# Shaping a helical minibinder against a MarR-type protein

How does a small protein grip a surface where oily and charged side chains sit side by side? Nonpolar groups need covering, while polar groups shut away from water need new partners. The target posing this problem is an HTH MarR-type domain-containing protein from Bacillota, and the binder has 77 residues in two helices.

Target sequence: MENLSPPLFCLLLKNTWQKLSRYYNQRLSGYDLSVPKALLLLEISPDGGENPKSLAAKLDLESSSMTGLLDRLAKKGLVERRPDPDDRRGILIYLTPQGIEARETIKSLVEQLDRKVQEVLPAEDIKTFRRIISVVGKQISK

Starting binder: HPPSKEEQLRRLLAAYRATLAEYKAKMKEYRAVLARYKAAGGGPEADRLDAELDRMTLKIFEFRLMLRGMEAMIANH

The predicted pose of the binder on its target:
């Protein structure tokens, strides 16, 4: 038996993430979506273009992984690339009308689970959980 | 003498780093194959590779979380 595991919070988050990813993938598959595609669609503002480098940073993804994910979303007609008017070599990522619709579907699925969790957890526990996750996130971001 | 907790954590960290590198290399290969299938009109193989790339992306998120957690523990000691 191994005498050491990864930090307790990281192991708990990993295990919970695996369950959440499975839950959402099952429900997203009917819309021809997946968790990585959904996460990216949620990060793109419906009102404006997004810099691919900024999106990669927000999702903690390397540039090559972000480029690949954007290519696949563009092929599905959910995003498009437009020239950045303020950077002659830059591009901005926009949601298409189909991408906006997909984003709203994803938000609805997220809200459904949030309501179920809030029905079984006291508000104080949810507040404490948000504080703990924020602290953990800051400690592991450096 | 058994290894210290820090030594055990460093060994686990190294294993996670190696696994992450293998996943990244495999993802690069799968992207190239997917591009060929999509140039040929797509189909079930393209759909399967797209889904596999998504599964690998989820694993990347898991590995980075674990790596950053272990790195933070070492830095605090």
């Amino acid at each position: 038996m191994e005498n050491l595991s990864p930090p307790l919070f990281c192991l708990l988050l990993k295990n919970t993430w695996q369950k959440l990813s499975r839950y959402y993938n099952q429900r997203l598959s009917g819309y021809d979506l997946s968790v990585p595609k959904a996460l990216l669609l949620l990060e793109i503002s419906p009102d404006g273009g997004e810099n691919p480098k900024s999106l990669a940073a927000k999702l903690d993804l390397e540039s090559s992984s972000m480029t690949g994910l954007l290519d696949r979303l563009a092929k599905k007609g959910l995003v498009e690339r437009r020239p950045d008017p303020d950077d002659r070599r830059g591009i901005l990522i926009y949601l298409t009308p189909q991408g906006i619709e997909a984003r709203e579907t994803i938000k609805s699925l997220v809200e459904q689970l949030d309501r179920k969790v809030q029905e079984v957890l006291p508000a104080e526990d949810i507040k404490t959980f948000r504080r703990i996750i924020s602290v953990v996130g800051k400690q592991i971001s450096k | 003498h058994p290894p210290s907790k820090e030594e055990q954590l460093r060994r686990l960290l190294a294993a996670y780093r190696a696994t992450l590198a293998e996943y990244k290399a495999k993802m690069k290969e799968y992207r190239a194959v997917l591009a060929r299938y999509k140039a040929a009109g797509g189909g079930p193989e393209a759909d399967r590779l797209d889904a596999e790339l998504d599964r690998m992306t989820l694993k990347i998120f898991e590995f980075r979380l674990m790596l950053r957690g272990m790195e933070a523990m070492i830095a605090n000691h």

All structures and binding outcomes here come from computation, not experiment. Each mutant is made from, and compared with, the incumbent, meaning the best design so far. Substitutions are always in the binder, and target residues are identified as such.

## Lys24 to His, Arg68 to Tyr

Lys24 forms a salt bridge with target Glu62, while Arg68 pairs with target Asp60 and rests against target Ile140. Can rings replace these positive side chains?

The mutant is predicted to bind more weakly and is set aside. It has no reliable pose, but lost charge pairing is a plausible cause, since tyrosine is neutral and histidine mostly so.

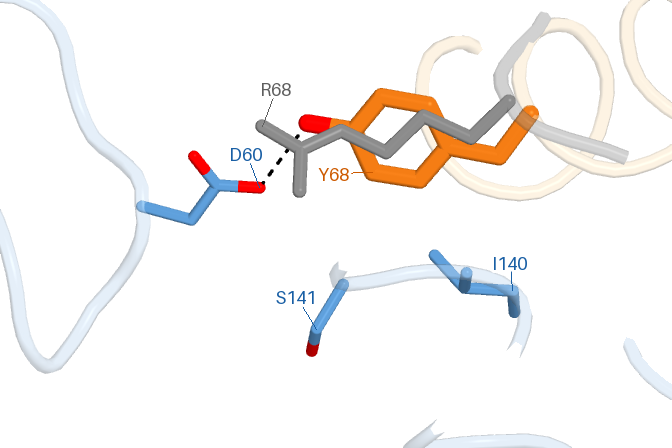
Arg68 to Tyr near target Asp60 and Ile140, with the old side chain gray, the new one orange and target residues blue. Only one of the repeated predictions is pictured each time, with dashes for its possible hydrogen bonds; the text goes by what most predictions agree on, which may be fewer bonds.

## Gln8 to Asn, Asp54 to Ile

Gln8 hydrogen-bonds to the backbone of target Leu4. Asp54, in the second helix, hydrogen-bonds to target Ser34 and forms salt bridges with target Lys37 and Arg72. What follows from shortening one and making the other oily?

The modelled interface deteriorates sharply, and no dependable pose emerges. Isoleucine can satisfy none of the aspartate's polar partners, which makes it the likelier culprit.

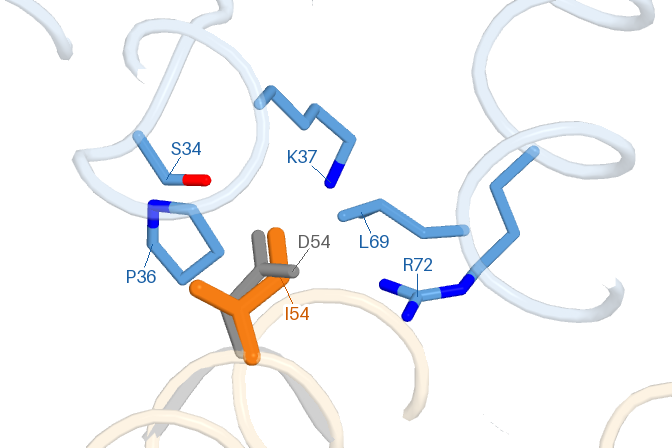
Asp54 to Ile, overlaid on the earlier pose, with target Ser34, Lys37 and Arg72.

## Leu12 to Gln, Leu58 to Phe, Met66 to Pro, Arg68 to Gln

Leu12 touches target Pro6, and Leu58 lies against target Trp17, Ser21, Val35 and Pro36. Met66 covers target Pro6, Cys10, Leu11 and Lys14, and Arg68 pairs with target Asp60. How do these substitutions fare together?

They underperform in silico, leaving the binder's placement uncertain. Proline may disrupt the second helix, and glutamine cannot keep the salt bridge. The phenylalanine cannot be judged separately.

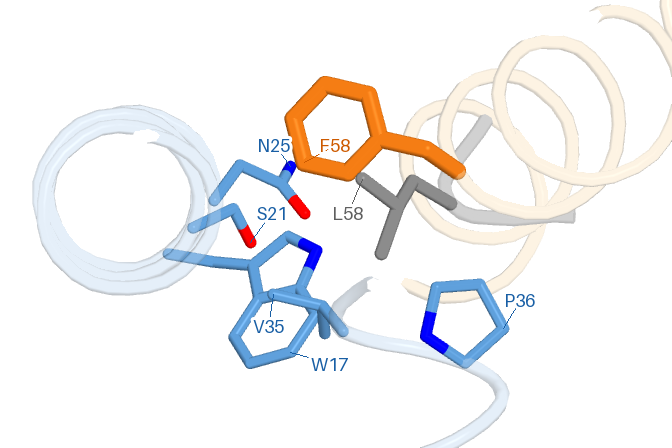
Leu58 to Phe beside target Trp17, Ser21, Val35 and Pro36.

## Ala25 to Pro, Ile60 to Glu

Neither Ala25 nor Ile60 keeps steady contact with the target. Does changing them matter?

This mutant is predicted to bind more tightly and becomes the incumbent. Pro25 makes no lasting contact, but Glu60 lies along target Leu61 and hydrogen-bonds to target Ser65 and the backbone of target Glu62. These bonds probably outweigh repulsion from that nearby acid, although the proline may also contribute.

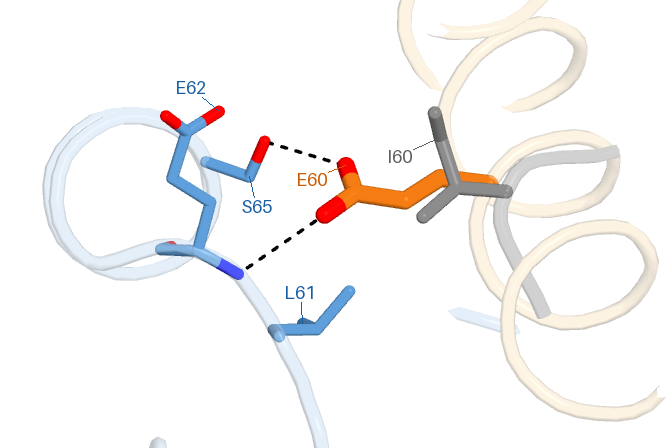
Ile60 to Glu with target Leu61, Glu62 and Ser65.

## Asp54 to Gln, Thr57 to Met

Asp54 bridges target Lys37 and Arg72, and Thr57 nestles against target Pro36 and Leu61. Will longer, neutral side chains serve?

The pair is predicted to weaken binding greatly, with no trustworthy pose. Glutamine is polar but lacks the charge that this basic patch seems to need. Methionine may also crowd the site.

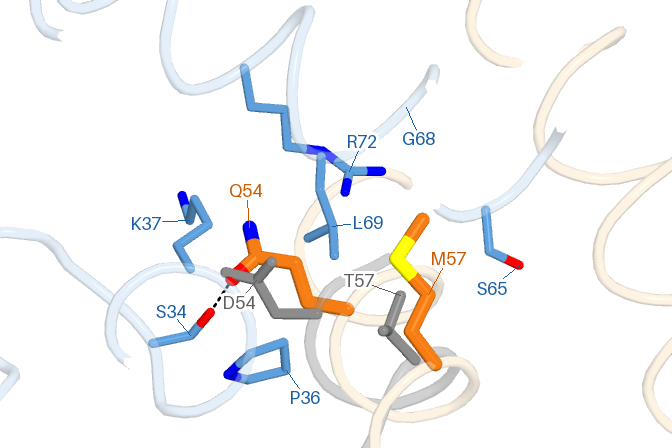
Asp54 to Gln and Thr57 to Met near target Ser34, Pro36, Lys37 and Arg72.

## Lys5 to Glu, Arg31 to Lys, Leu58 to Glu, Gly69 to Ala

Lys5 grazes target Leu4, Arg31 leans on target Ser64, and Gly69 skims target Cys10 and Ile140. Leu58 sits in the largely nonpolar patch around target Trp17. What happens when this set puts an acid there?

The modelled interface improves greatly, making this the new incumbent. Glu58 hydrogen-bonds to target Asn25 and, through its own backbone, to target Trp17, while still touching target Pro36. Glu5 has no steady partner, Lys31 stays on target Ser64, and Ala69 makes only faint contacts.

The pose also shifts: binder Tyr23 and Met27 now meet target Glu62, and binder Lys24 lets go of it. Glutamate may suit the patch's polar rim, but no single substitution can claim the gain.

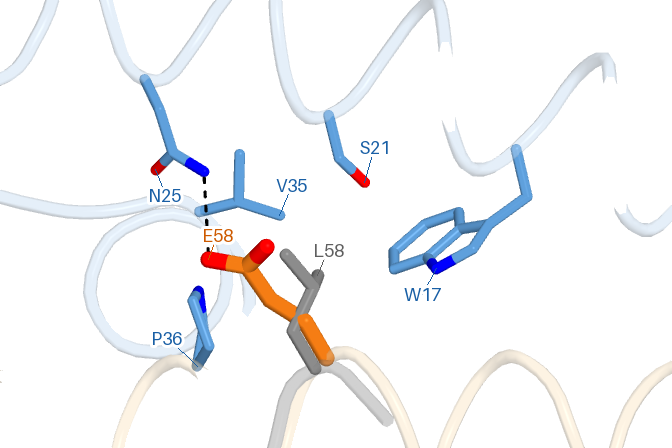
Leu58 to Glu with target Trp17, Asn25 and Pro36.

## Tyr37 to Glu, Leu53 to Asp

Tyr37 and Leu53 both press against target Arg72. Would that arginine prefer acids?

The mutant is predicted to bind much more weakly. Asp53 does form a salt bridge with it, but Glu37 loses contact, the pose moves, and binder Tyr23 and Met27 leave target Glu62. Already paired with binder Asp50 and Asp54, the arginine may gain more from nonpolar cover than from extra charge.

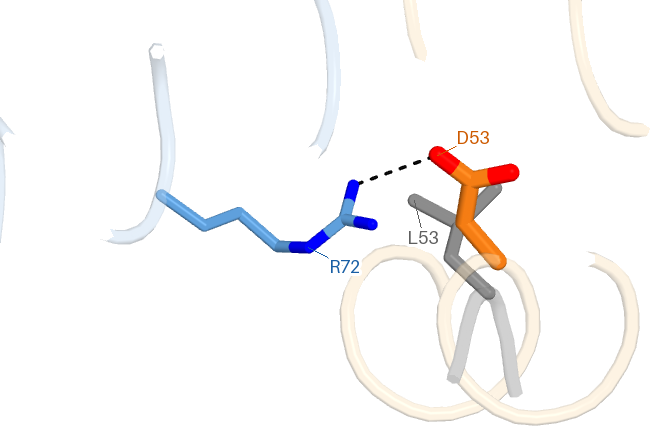
Leu53 to Asp beside target Arg72.

## Tyr30 to Ile, Asp50 to Glu, Phe61 to Asp, Glu62 to Asp

Tyr30 lies over target Ser64 and Ser65, and Asp50 pairs with target Lys37 and Arg72. Phe61 sits among target Trp17, Pro36, Leu39, Leu59 and Leu61, while binder Glu62 hydrogen-bonds to target Gln18. Can the interface absorb these changes?

It underperforms badly in silico and finds no convincing pose. Trading an aromatic ring for a charge in a hydrophobic pocket is probably the costliest step, though the others may add to it.

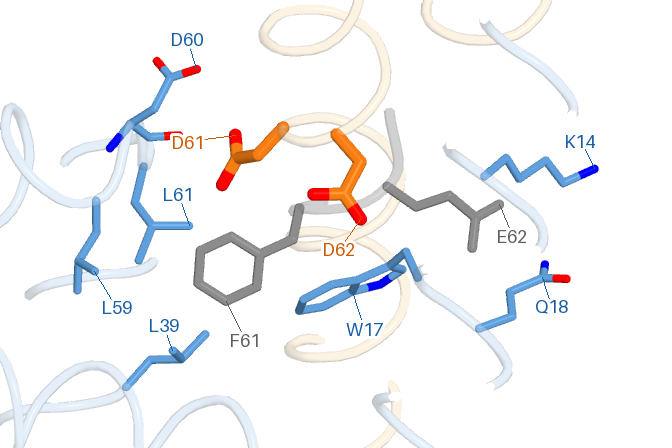
Phe61 to Asp and Glu62 to Asp, overlaid on the earlier pose, with target Trp17, Gln18, Leu39 and Leu59.

## Ala15 to Asp, Glu60 to Asp

Ala15 brushes target residues Leu4 to Pro6, and Glu60 bonds to target Ser65 and the backbone of target Glu62. How does aspartate do at both positions?

The combination is predicted to be harmful. Asp15 has no stable contact. Asp60 keeps target Ser65 but misses the backbone bond, and binder Tyr23 loses its bond to target Glu62. The shorter acid may fit less well, despite some contacts gained elsewhere.

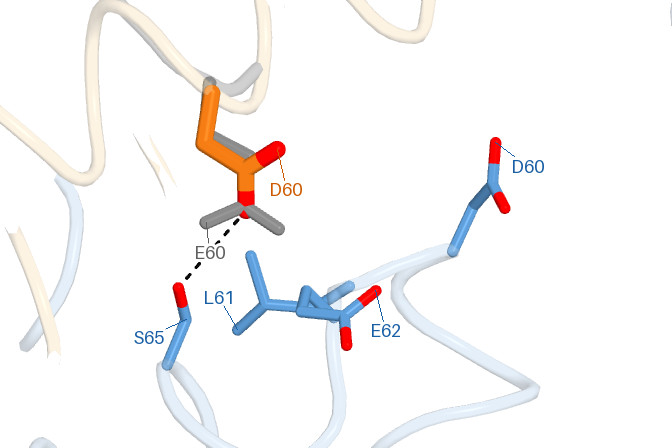
Glu60 to Asp with target Leu61, Glu62 and Ser65.

## Asp47 to Glu, Thr57 to Val

Asp47 has no regular target partner, and Thr57 touches target Pro36 and Leu61. Does the threonine's hydroxyl matter?

The substitutions are predicted to be harmless but no improvement, so the incumbent stays. Glu47 remains unengaged, and Val57 keeps the same neighbors, suggesting that compact shape is what counts there.

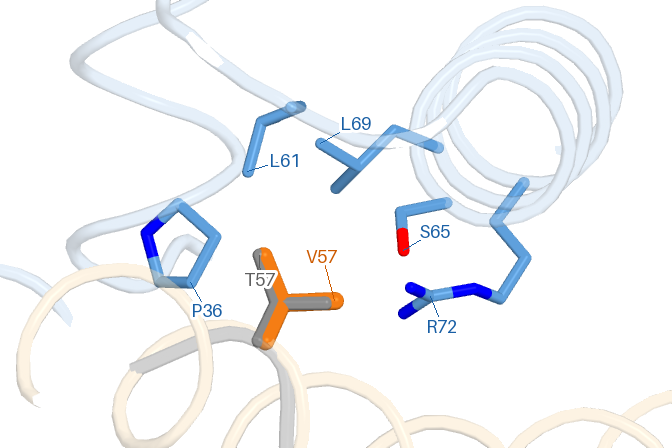
Thr57 to Val near target Pro36 and Leu61.

## Glu60 to Gln, Asn76 to Tyr

Glu60 bonds to the target around Ser65, while Asn76 only just reaches target Gln139. What do an amide and a ring do in their places?

Predicted binding is essentially unchanged, and neither substitution is kept. Tyr76 remains marginal. Gln60 retains the bond to target Ser65 but drops the other contacts, so neither the charge nor the backbone bond appears essential.

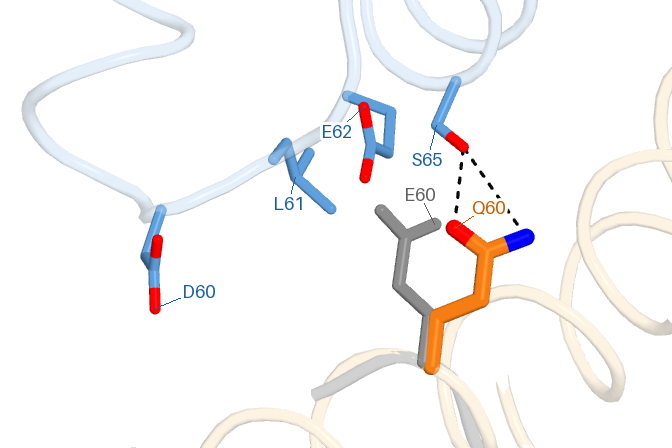
Glu60 to Gln with target Leu61, Glu62 and Ser65.

## Arg11 to Tyr, Glu60 to Asp

Arg11 makes no consistent target contact, whereas Glu60 reaches target Leu61, Glu62 and Ser65. How does the shorter acid fare with this companion?

The modelled interface deteriorates. Tyr11 stays unengaged, Asp60 holds only target Ser65, and binder Tyr23 again loses target Glu62. Two setbacks with aspartate, set against the tolerated glutamine, suggest that length matters more than charge.

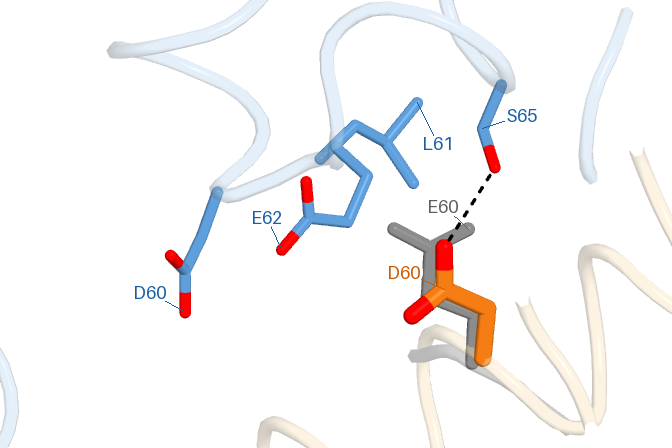
Glu60 to Asp near target Asp60, Leu61, Glu62 and Ser65.

## Leu53 to Ile, Glu60 to Leu

Leu53 flanks target Arg72, and Glu60 hydrogen-bonds to target Ser65. Do branched hydrocarbons fit here?

Binding is predicted to be far weaker, and the pose is unresolved. Leucine cannot bond to the serine, and isoleucine may cover the arginine differently. The starting design managed with Ile60, however, so lost polarity may not explain everything.

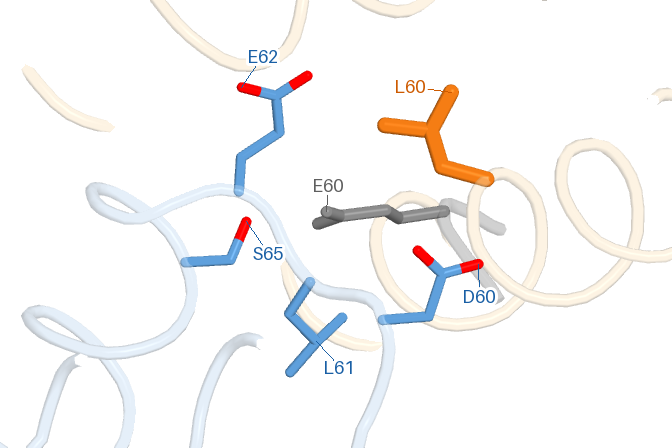
Glu60 to Leu, overlaid on the earlier pose, with target Leu61, Glu62 and Ser65.

## Asp50 to Glu, Met66 to Ile, Ala69 to Val, Met70 to Val

Asp50 pairs with target Lys37 and Arg72. Met66 contacts target Cys10 and Lys14, Ala69 lightly meets target Cys10, Leu13 and Ile140, and Met70 rests on target Pro6 and Pro7. Is preserving each residue's chemical class enough?

The mutant underperforms severely in silico, with no credible pose. Isoleucine and valine branch near the backbone, so they may fit poorly and destabilize the helix. The longer Glu50, also present in an earlier large setback, could share the blame.

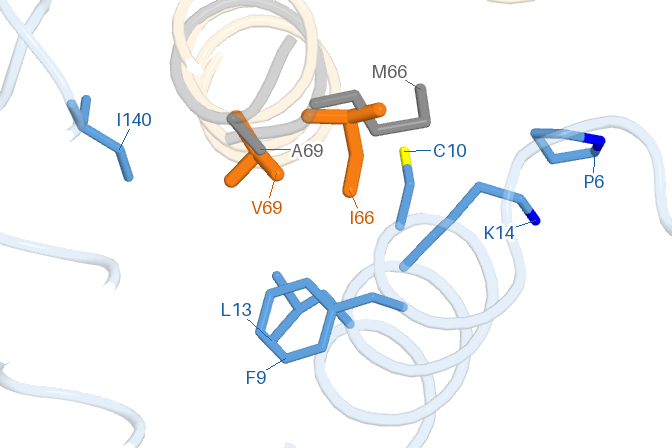
Ala69 to Val and Met66 to Ile near target Cys10, Leu13, Lys14 and Ile140.

## Asp54 to Trp, Glu60 to Thr

Asp54 engages target Ser34, Lys37 and Arg72, while Glu60 reaches target Ser65. What do a large ring and a short alcohol offer?

They are predicted to be very harmful, and no placement is reliable. Like isoleucine and glutamine, tryptophan removes the negative charge at position 54, a likely common cause. Threonine may also be too short at position 60.

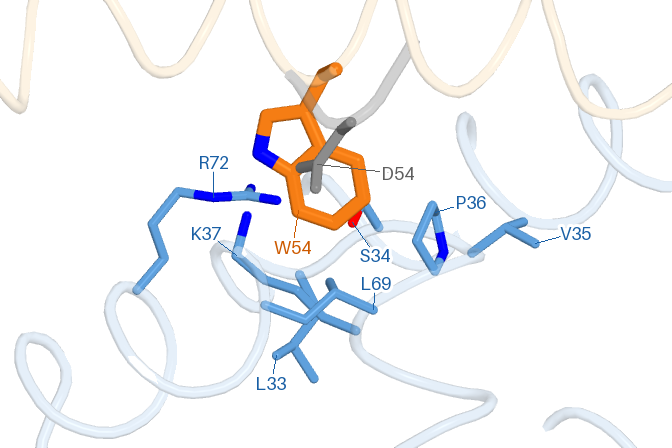
Asp54 to Trp, overlaid on the earlier pose, with target Ser34, Lys37 and Arg72.

## Leu34 to Tyr, Ala72 to Arg

Leu34 lies against target Gly68, and Ala72 against target Gln139. Do larger side chains change anything at these edges?

The mutant performs about equally in silico and is not adopted. Tyr34 adds a hydrogen bond to target Asp71, but binder Lys38 loses its salt bridge there, and Arg72 of the binder finds no steady partner. The gains and losses may simply cancel.

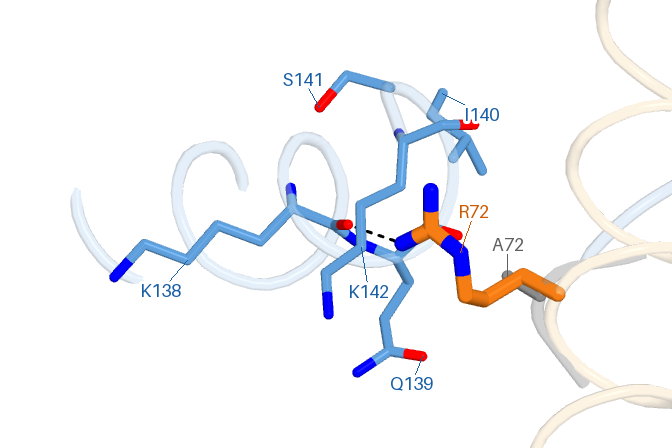
Ala72 to Arg near target Gln139, Ile140 and Lys142.

## What this target asks of a binder

The best design carries Lys5 to Glu, Ala25 to Pro, Arg31 to Lys, Leu58 to Glu, Ile60 to Glu and Gly69 to Ala. It has a confidently modelled interface and is predicted to bind much more tightly than the start.

Final binder: HPPSEEEQLRRLLAAYRATLAEYKPKMKEYKAVLARYKAAGGGPEADRLDAELDRMTEKEFEFRLMLRAMEAMIANH

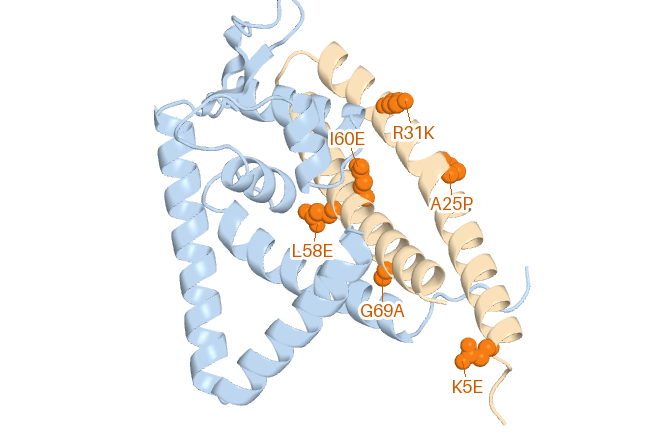
The final complex, with the target pale blue, the binder pale orange and side chains that differ from the start as orange spheres.

Because the substitutions came in groups, lessons about single positions are inferences. The predictions favor a second helix that sets Phe61 into the hydrophobic pocket by target Trp17, with Leu65, Met66, Met70 and Met73 covering the target's N-terminal stretch. They favor Asp50 and Asp54 facing target Lys37 and Arg72, with binder Tyr37 and Leu53 flanking that arginine, and Arg68 paired with target Asp60.

Between these anchors, the predictions favor a compact threonine or valine at position 57, glutamate at 58 reaching target Asn25, and a long polar glutamate or glutamine at 60 reaching target Ser65. They argue against removing the charge at 54, shortening 60, putting acids in place of nonpolar cover at 37, 53 or 61, and introducing proline or backbone-hugging branches around 66 to 70.